# A nanobody against a DsrE/DsrF-like protein

A surface that mixes aromatic rings, prolines and charged side chains poses a double problem: a binder must cover the nonpolar parts without stranding the polar groups away from water. Such a site was presented here by a DsrE/DsrF-like family protein from Heliomicrobium. Nothing was measured in a laboratory, and both the structures and the effect of each change were computed.

Target sequence: MKIIYHVGDMQGWPKVFNSLGGFFQVAPQSFDLLILANGPGVQGLVKTDNPQGDFSPYERLPELVEKGAKILACENALRRNNIDVKDLPAFVSTVSSSIVELAEKQAAGYSYIRA

Starting nanobody: QVQLVESGGGPVEAGGSLRLSCAASGRTSSIAVMAWFRQAPGKEREFLSVLYWKINLTSIADSVKGRFTMSRDPAKITVYLQMNGLKPEDTAVYYCAATSNLYARDNSDPDEYDDWGQGTQVTVSS

Predicted starting complex, target first:
Amino acid sequence: MKIIYHVGDMQGWPKVFNSLGGFFQVAPQSFDLLILANGPGVQGLVKTDNPQGDFSPYERLPELVEKGAKILACENALRRNNIDVKDLPAFVSTVSSSIVELAEKQAAGYSYIRA
Amino acid sequence: QVQLVESGGGPVEAGGSLRLSCAASGRTSSIAVMAWFRQAPGKEREFLSVLYWKINLTSIADSVKGRFTMSRDPAKITVYLQMNGLKPEDTAVYYCAATSNLYARDNSDPDEYDDWGQGTQVTVSS
């Protein structure tokens, strides 16, 4: 089972945690789950000072990784959001273009889900 | 507690290859990250590579990139260090380490690791 879960904004992160909780309970032993963040969604991948109390998925990313999800960040999105790659958790990988990555993965048999 | 046992060390001629193994046992479900370090006589432990267990993501230190690669066998709960193009300066005791902490800020810092093997000696002759 191959899934690419697309998070294009910060509103997608709570949905990721909710829906993947259900997925992990019924998933087969072998799966390939990618979580691709682009656009403003990449802001969920860095630690924030959280001065306004906004939701921050950063502290919960290890829950996803420990269940086997691979987290990808779009380099163009990081640049547009002024995020340095060195500020990402070391377990996050990057991709050059989210459009290319999404197209290639769907061609390789990944099911696309927009958070 | 996790027990780590390294193997595969020994003497090798310059330019040769070795494959080190590190088998984990005990509370292996707590392992999130495994790493290889080495320590030459009179020097501090040097970081070589790290593997994120659940996602099979690896990173190799620049000093050995292109010569060393890290991999795993999840059925045996074992990681490997493939070492090619060995040089006399690669002579050291090689250690395997593990931690349950995915947010270690510096995977090259030995203090980030909870469990260590006893090490295996690699000796590269010229």
């Amino acid at each position: 089972m191959k899934i690419i879960y697309h998070v294009g904004d910060m509103q997608g992160w709570p949905k990721v945690f909710n829906s993947l909780g259900g997925f992990f309970q019924v998933a087969p032993q072998s799966f390939d789950l990618l979580i691709l963040a682009n656009g403003p969604g990449v802001q969920g991948l860095v630690k924030t000072d959280n001065p306004q109390g906004d939701f921050s998925p950063y502290e919960r990313l290890p829950e996803l990784v420990e269940k086997g999800a691979k987290i990808l960040a779009c380099e163009n999105a990081l640049r547009r959001n002024n995020i340095d790659v060195k500020d990402l958790p070391a377990f996050v990988s990057t991709v050059s273009s989210s459009i290319v990555e999404l197209a290639e993965k769907q061609a390789a048999g990944y099911s696309y889900i927009r958070a | 507690q996790v027990q780590l046992v390294e193997s595969g060390g020994g003497p090798v001629e310059a330019g040769g290859s070795l494959r080190l193994s590190c088998a984990a046992s005990g509370r292996t479900s707590s392992i999130a990250v495994m790493a290889w370090f080495r320590q030459a006589p009179g020097k501090e432990r040097e970081f070589l590579s790290v593997l994120y267990w659940k996602i099979n993501l690896t990173s190799i230190a620049d000093s050995v990139k292109g010569r060393f690669t890290m991999s795993r066998d999840p059925a045996k709960i074992t990681v490997y260090l493939q070492m090619n193009g060995l040089k006399p300066e690669d002579t050291a005791v090689y250690y395997c380490a593990a931690t349950s902490n995915l947010y270690a800020r510096d995977n090259s810092d030995p203090d980030e690791y909870d469990d260590w093997g006893q090490g295996t000696q690699v000796t590269v002759s010229s």

Residues are numbered sequentially along each chain, without an antibody numbering scheme. Initially, the binder's CDR2 loop lay against the target's Val65, Glu66, Gly68, Lys70, Ala90 and Phe91, while CDR3 reached across to Tyr58, Pro62 and Pro89. Each step altered the current lead, meaning the best design up to that point, and was compared with it.

## The loops around the target's Val65 and Phe91

The first step put leucine in place of Lys54 and valine in place of Ile55, and the modelled interaction got weaker. In CDR2, Lys54 had rested against the target's Glu66, and Ile55 against Val65, Gly68 and Lys70. The variant could not be placed reliably. Losing a positive charge near the glutamate or shortening the isoleucine could each have been responsible.

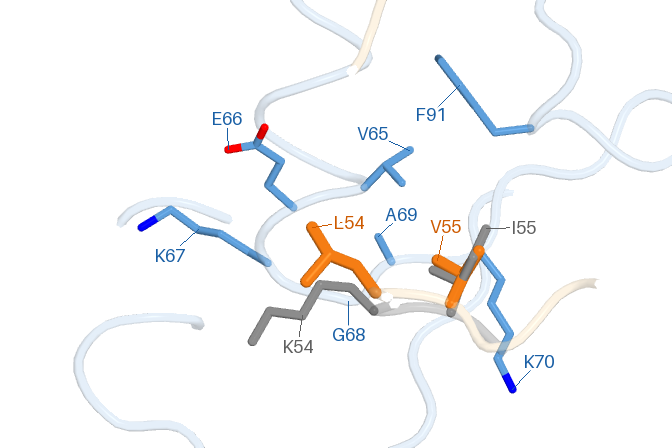
Leu54 and Val55, overlaid on the earlier pose near the target's Val65, Glu66 and Lys70, with old side chains gray, new ones orange and target residues blue. These views use one predicted model apiece and draw its polar contacts as dashes; the text follows the consensus of the predictions, so the two can differ.

Methionine in place of Ile55, together with leucine in place of Tyr103, came out behind in the prediction. Tyr103, in CDR3, had hydrogen-bonded to the backbone of the target's Tyr58 and touched that residue, Pro62, Pro89 and Phe91. Leucine cannot make that bond, and methionine is more flexible than isoleucine, but with the binding geometry uncertain, neither could be singled out.

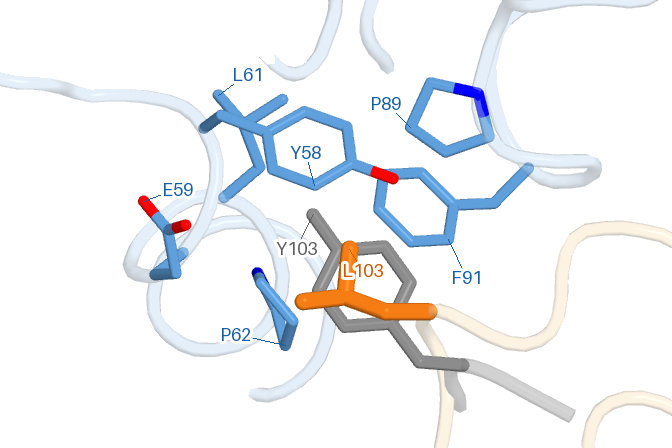
Leucine in place of Tyr103, near the target's Tyr58, Pro62, Pro89 and Phe91.

Aspartate in place of Ser100 was predicted to impair binding. This CDR3 serine had only grazed the target's Glu66. Repulsion between carboxylates was possible, although so faint a contact and an unresolved new pose explained little.

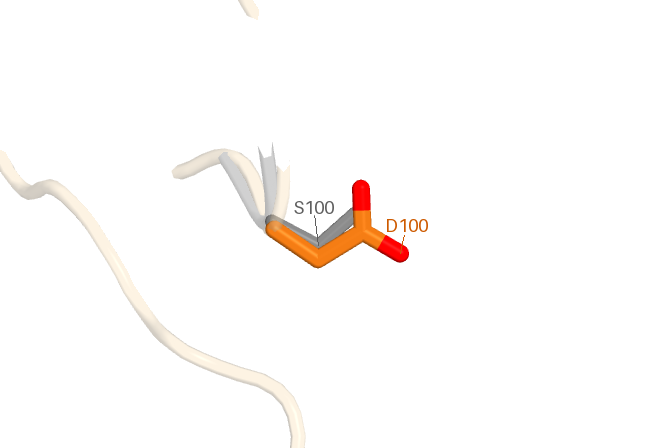
Aspartate in place of Ser100, with no target residue close enough to be drawn.

With threonine in place of Tyr52 and methionine in place of Leu57, the modelled interaction weakened. Both CDR2 residues had leaned on the target's Phe91, and Tyr52 also on Ala90. No dependable arrangement emerged. Threonine probably covered less of this nonpolar patch than a ring did, though the methionine may have contributed.

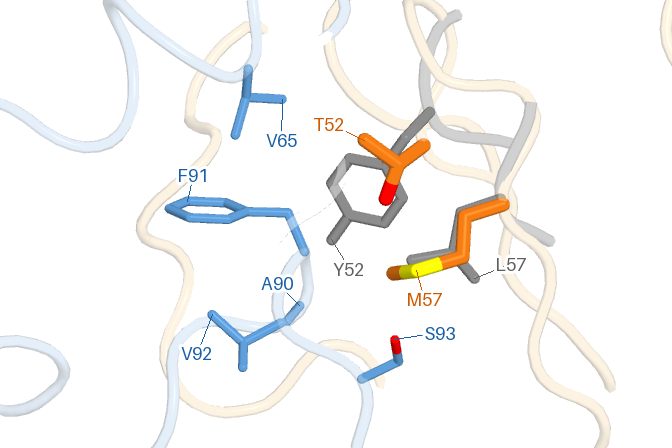
Thr52 and Met57 near the target's Val65, Ala90, Phe91 and Ser93.

Aspartate in place of Asn56, combined with tryptophan in place of Leu57, was predicted to be damaging. Asn56 had made no lasting contact with the target, whereas Leu57 had met Phe91. The complex became ill-defined, and the added charge could not be separated from the added bulk.

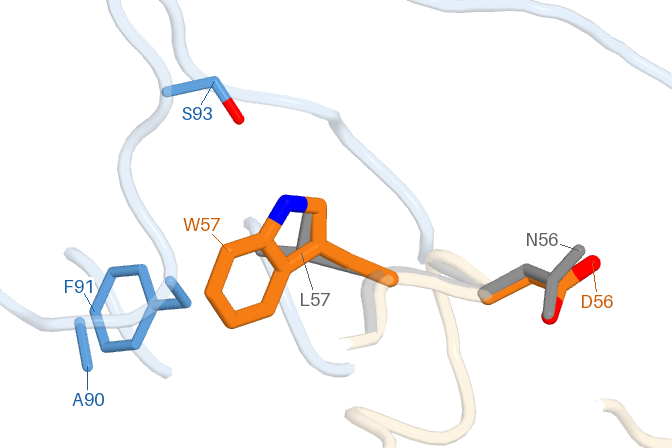
Asp56 and Trp57, overlaid on the earlier pose near the target's Ala90, Phe91 and Ser93.

Histidine in place of Lys54 fell behind in the prediction. Shorter and mostly uncharged at neutral pH, it was plausibly a poorer partner for the target's Glu66, although its own position remained uncertain.

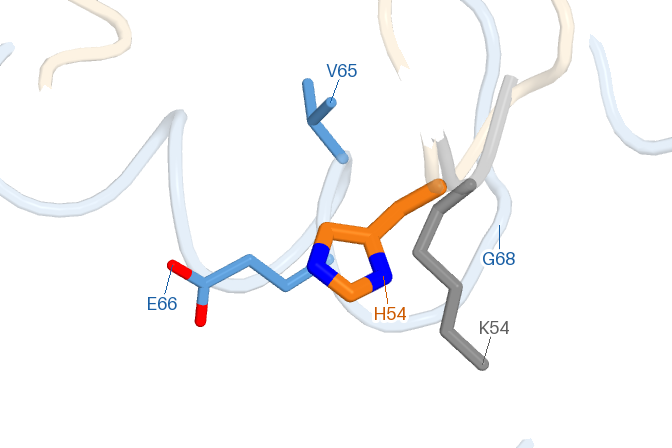
Histidine in place of Lys54, near the target's Val65, Glu66 and Gly68.

## The Tyr58 patch and the Gly68 edge

The current lead was still the starting nanobody when aspartate was tried in place of Tyr103, and the modelled interaction got weaker. No trustworthy pose showed what succeeded the tyrosine's contacts. A carboxylate among the target's prolines and aromatic rings would be expected to pay heavily for shedding water.

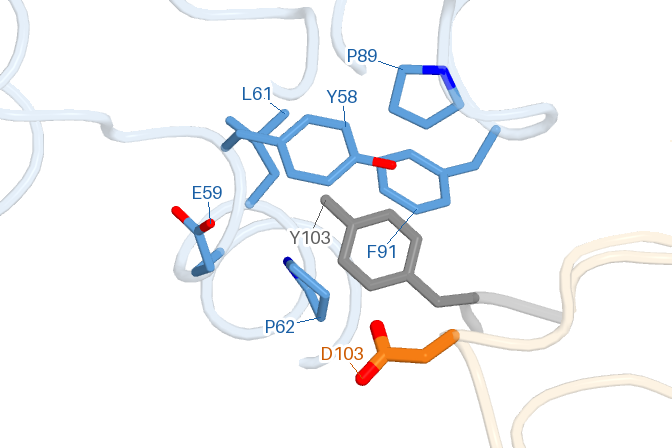
Aspartate in place of Tyr103, overlaid on the earlier pose near the target's Tyr58, Pro62 and Phe91.

Tryptophan in place of Tyr103 was also predicted to impair binding. It kept an aromatic face but lacked the hydroxyl, and may have been too large for the space between the target's Tyr58 and Phe91. The variant's placement was too doubtful to confirm this.

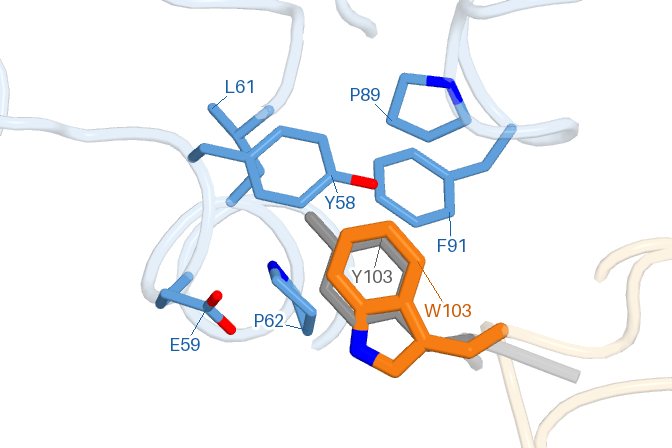
Tryptophan in place of Tyr103, near the target's Tyr58, Pro62, Pro89 and Phe91.

Leucine in place of Ile55 came out behind in the prediction, without a settled binding geometry. The two side chains are isomers, which suggested that the fit against the target's Val65, Gly68 and Lys70 depended on shape as well as hydrophobicity.

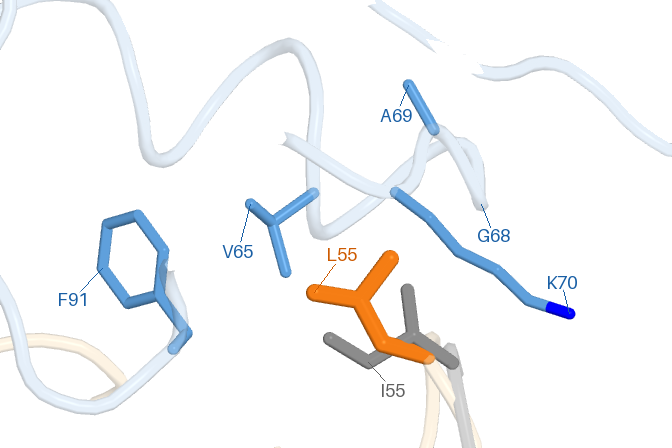
Leucine in place of Ile55, overlaid on the earlier pose near the target's Val65, Gly68 and Lys70.

With asparagine in place of Tyr103, the modelled interaction got stronger, and this variant became the current lead. Asparagine gave up the tyrosine's hydrogen bond and only brushed the target's Pro62 and Phe91. Meanwhile, the binder's Ala104 came against Tyr58, and its Lys54 gained contact with Lys67 and Gly68. Removing the ring may have let the loops settle differently. Size alone was no explanation, since aspartate had lost ground here, as had leucine in a paired replacement. A small, polar but neutral group apparently suited the position.

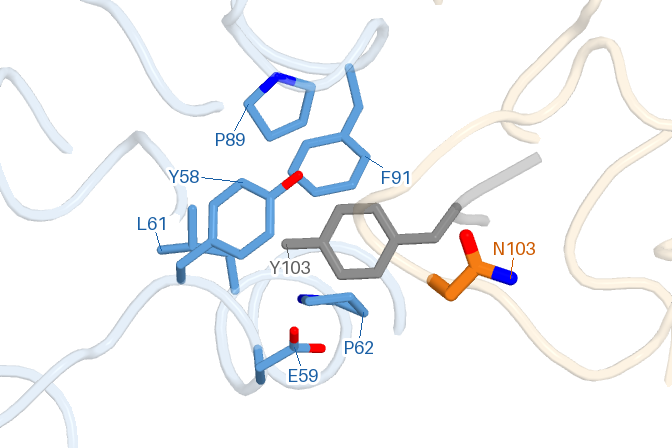
Asparagine in place of Tyr103, near the target's Tyr58, Pro62, Pro89 and Phe91.

## The Phe91 patch and the Glu66 rim

Leucine in place of Tyr52, on the Asn103 lead, was predicted to be severely damaging. The tyrosine had covered the target's Ala90 and Phe91, and without it no convincing complex was found. Together with the earlier threonine variant, this suggested a need for a broad, flat ring.

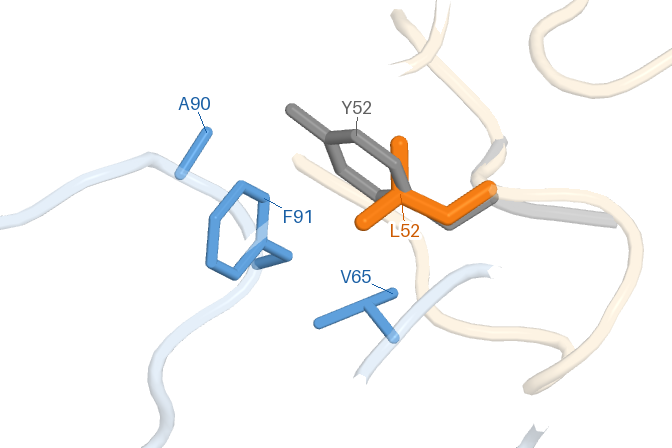
Leucine in place of Tyr52, overlaid on the earlier pose near the target's Val65, Ala90 and Phe91.

Serine in place of Ala32 was predicted to improve binding, and was carried forward with Asn103. The CDR1 alanine had scarcely reached the target's Glu66, whereas serine formed a hydrogen bond to it. Supplying a donor for the carboxylate with little extra bulk probably outweighed the accompanying loss of contact between the binder's Lys54 and the target's Gly68.

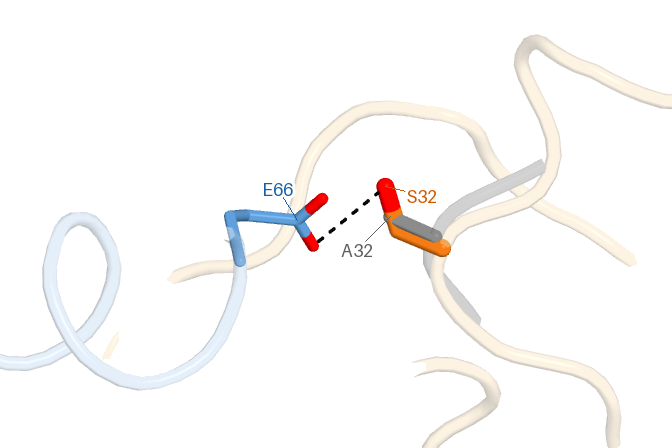
Serine in place of Ala32, beside the target's Glu66.

Glutamate in place of Ser32, with tyrosine in place of Ala104, came out far behind in the prediction. Ser32 had bonded to the target's Glu66, while Ala104 had nestled against Tyr58 and Pro89, its backbone hydrogen-bonded to Tyr58. Like charges facing each other, crowding by the new ring, or both could have accounted for the loss of a well-defined pose.

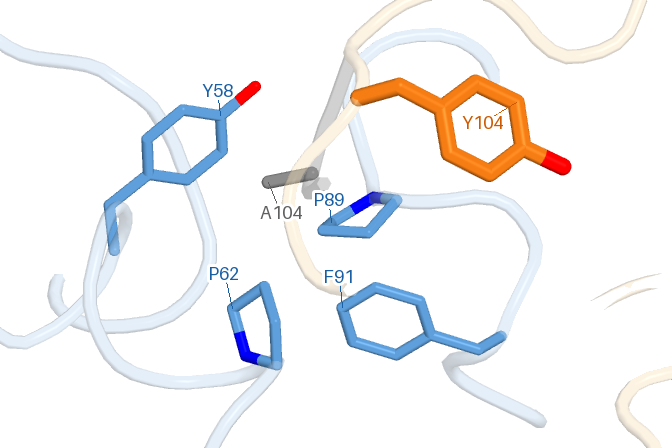
Tyrosine in place of Ala104, overlaid on the earlier pose near the target's Tyr58, Pro62, Pro89 and Phe91.

Histidine in place of Lys54 was tried again, now alongside Ser32 and Asn103, and the modelled interaction got much weaker. The complex was again unresolved. The serine's bond to the target's Glu66 apparently did not make the long, cationic lysine dispensable.

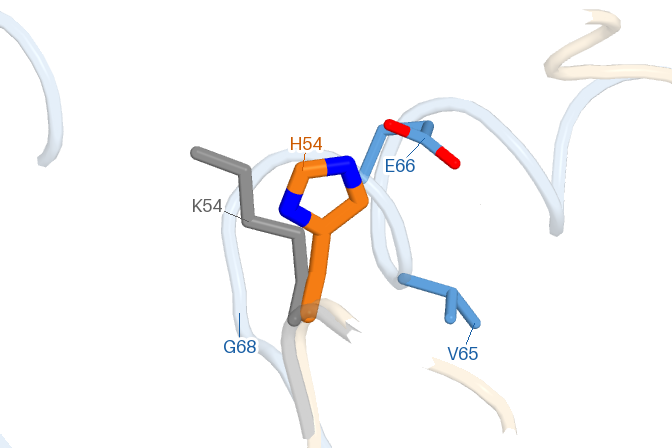
Histidine in place of Lys54, overlaid on the earlier pose near the target's Val65, Glu66 and Gly68.

Methionine in place of Leu102 was predicted to impair binding greatly. This CDR3 leucine had occupied the middle of the site, touching the target's Pro62, Val65, Glu66 and Phe91. Methionine yielded no credible placement, perhaps because an unbranched, flexible chain filled that space less well.

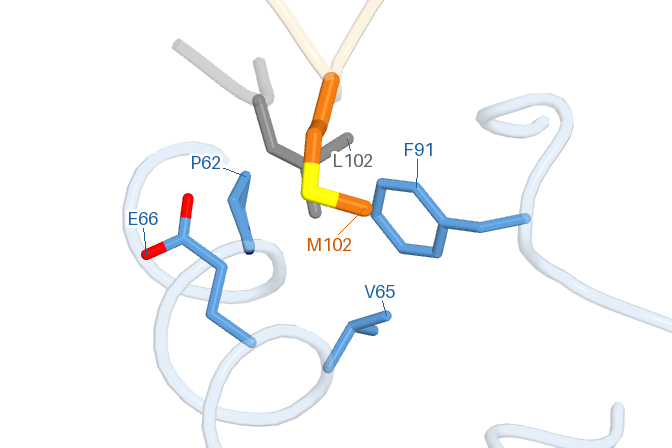
Methionine in place of Leu102, near the target's Pro62, Val65, Glu66 and Phe91.

Phenylalanine in place of Tyr52, with threonine in place of Leu57, was predicted to be advantageous, and both were kept. Phe52 preserved the contacts with the target's Ala90 and Phe91, consistent with the ring mattering more than the hydroxyl. Thr57 drew back to a light touch on Phe91 and Ser93. These contacts did not explain the gain, and neither replacement was tested alone.

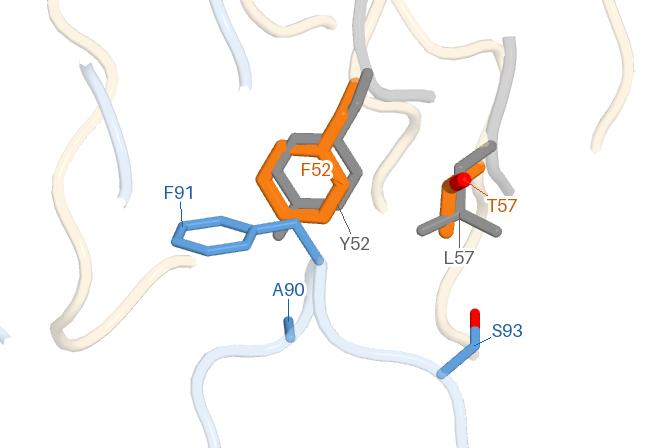
Phe52 and Thr57 near the target's Ala90, Phe91 and Ser93.

## The interface as a whole

The best design carried Ser32, Phe52, Thr57 and Asn103. It came out far ahead of the starting nanobody in the prediction, although confidence in its modelled interface was only moderate.

Its sequence was: QVQLVESGGGPVEAGGSLRLSCAASGRTSSISVMAWFRQAPGKEREFLSVLFWKINTTSIADSVKGRFTMSRDPAKITVYLQMNGLKPEDTAVYYCAATSNLNARDNSDPDEYDDWGQGTQVTVSS

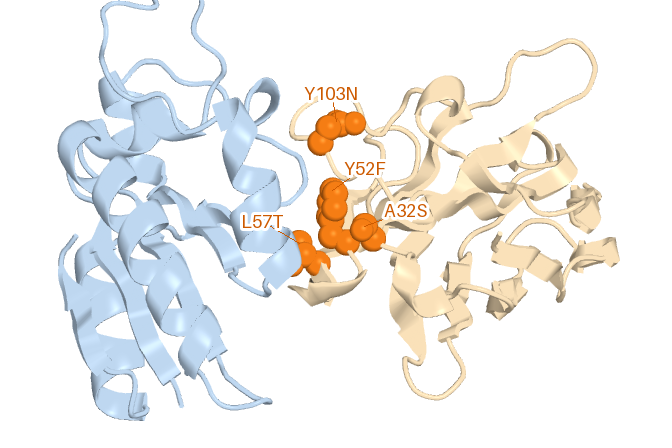
The final complex, with the target pale blue, the binder pale orange and the side chains that differ from the start as orange spheres.

The predictions favored closely fitted nonpolar side chains on the binder: leucine at 102 among the target's Pro62, Val65 and Phe91, isoleucine at 55 against Val65, Gly68 and Lys70, and an aromatic ring at 52 over Ala90 and Phe91. The target's Glu66 was best served by a small hydrogen-bond donor at binder position 32 and lysine at 54. Near the target's Tyr58, the preferred arrangement was neutral asparagine at 103 beside alanine at 104, which supplied close packing and a backbone hydrogen bond. Threonine at 57 was supported only in combination with Phe52.

The predictions argued against acidic residues near the target's Glu66 or at binder position 103, against tryptophan at 103 or histidine at 54, and against losing the ring at 52. Bulky rings at 57 and 104 were suspect, though tested only in pairs. Even conservative exchanges at 55 and 102 were computed to weaken binding, so one hydrophobic side chain should not be assumed to stand in for another on this surface.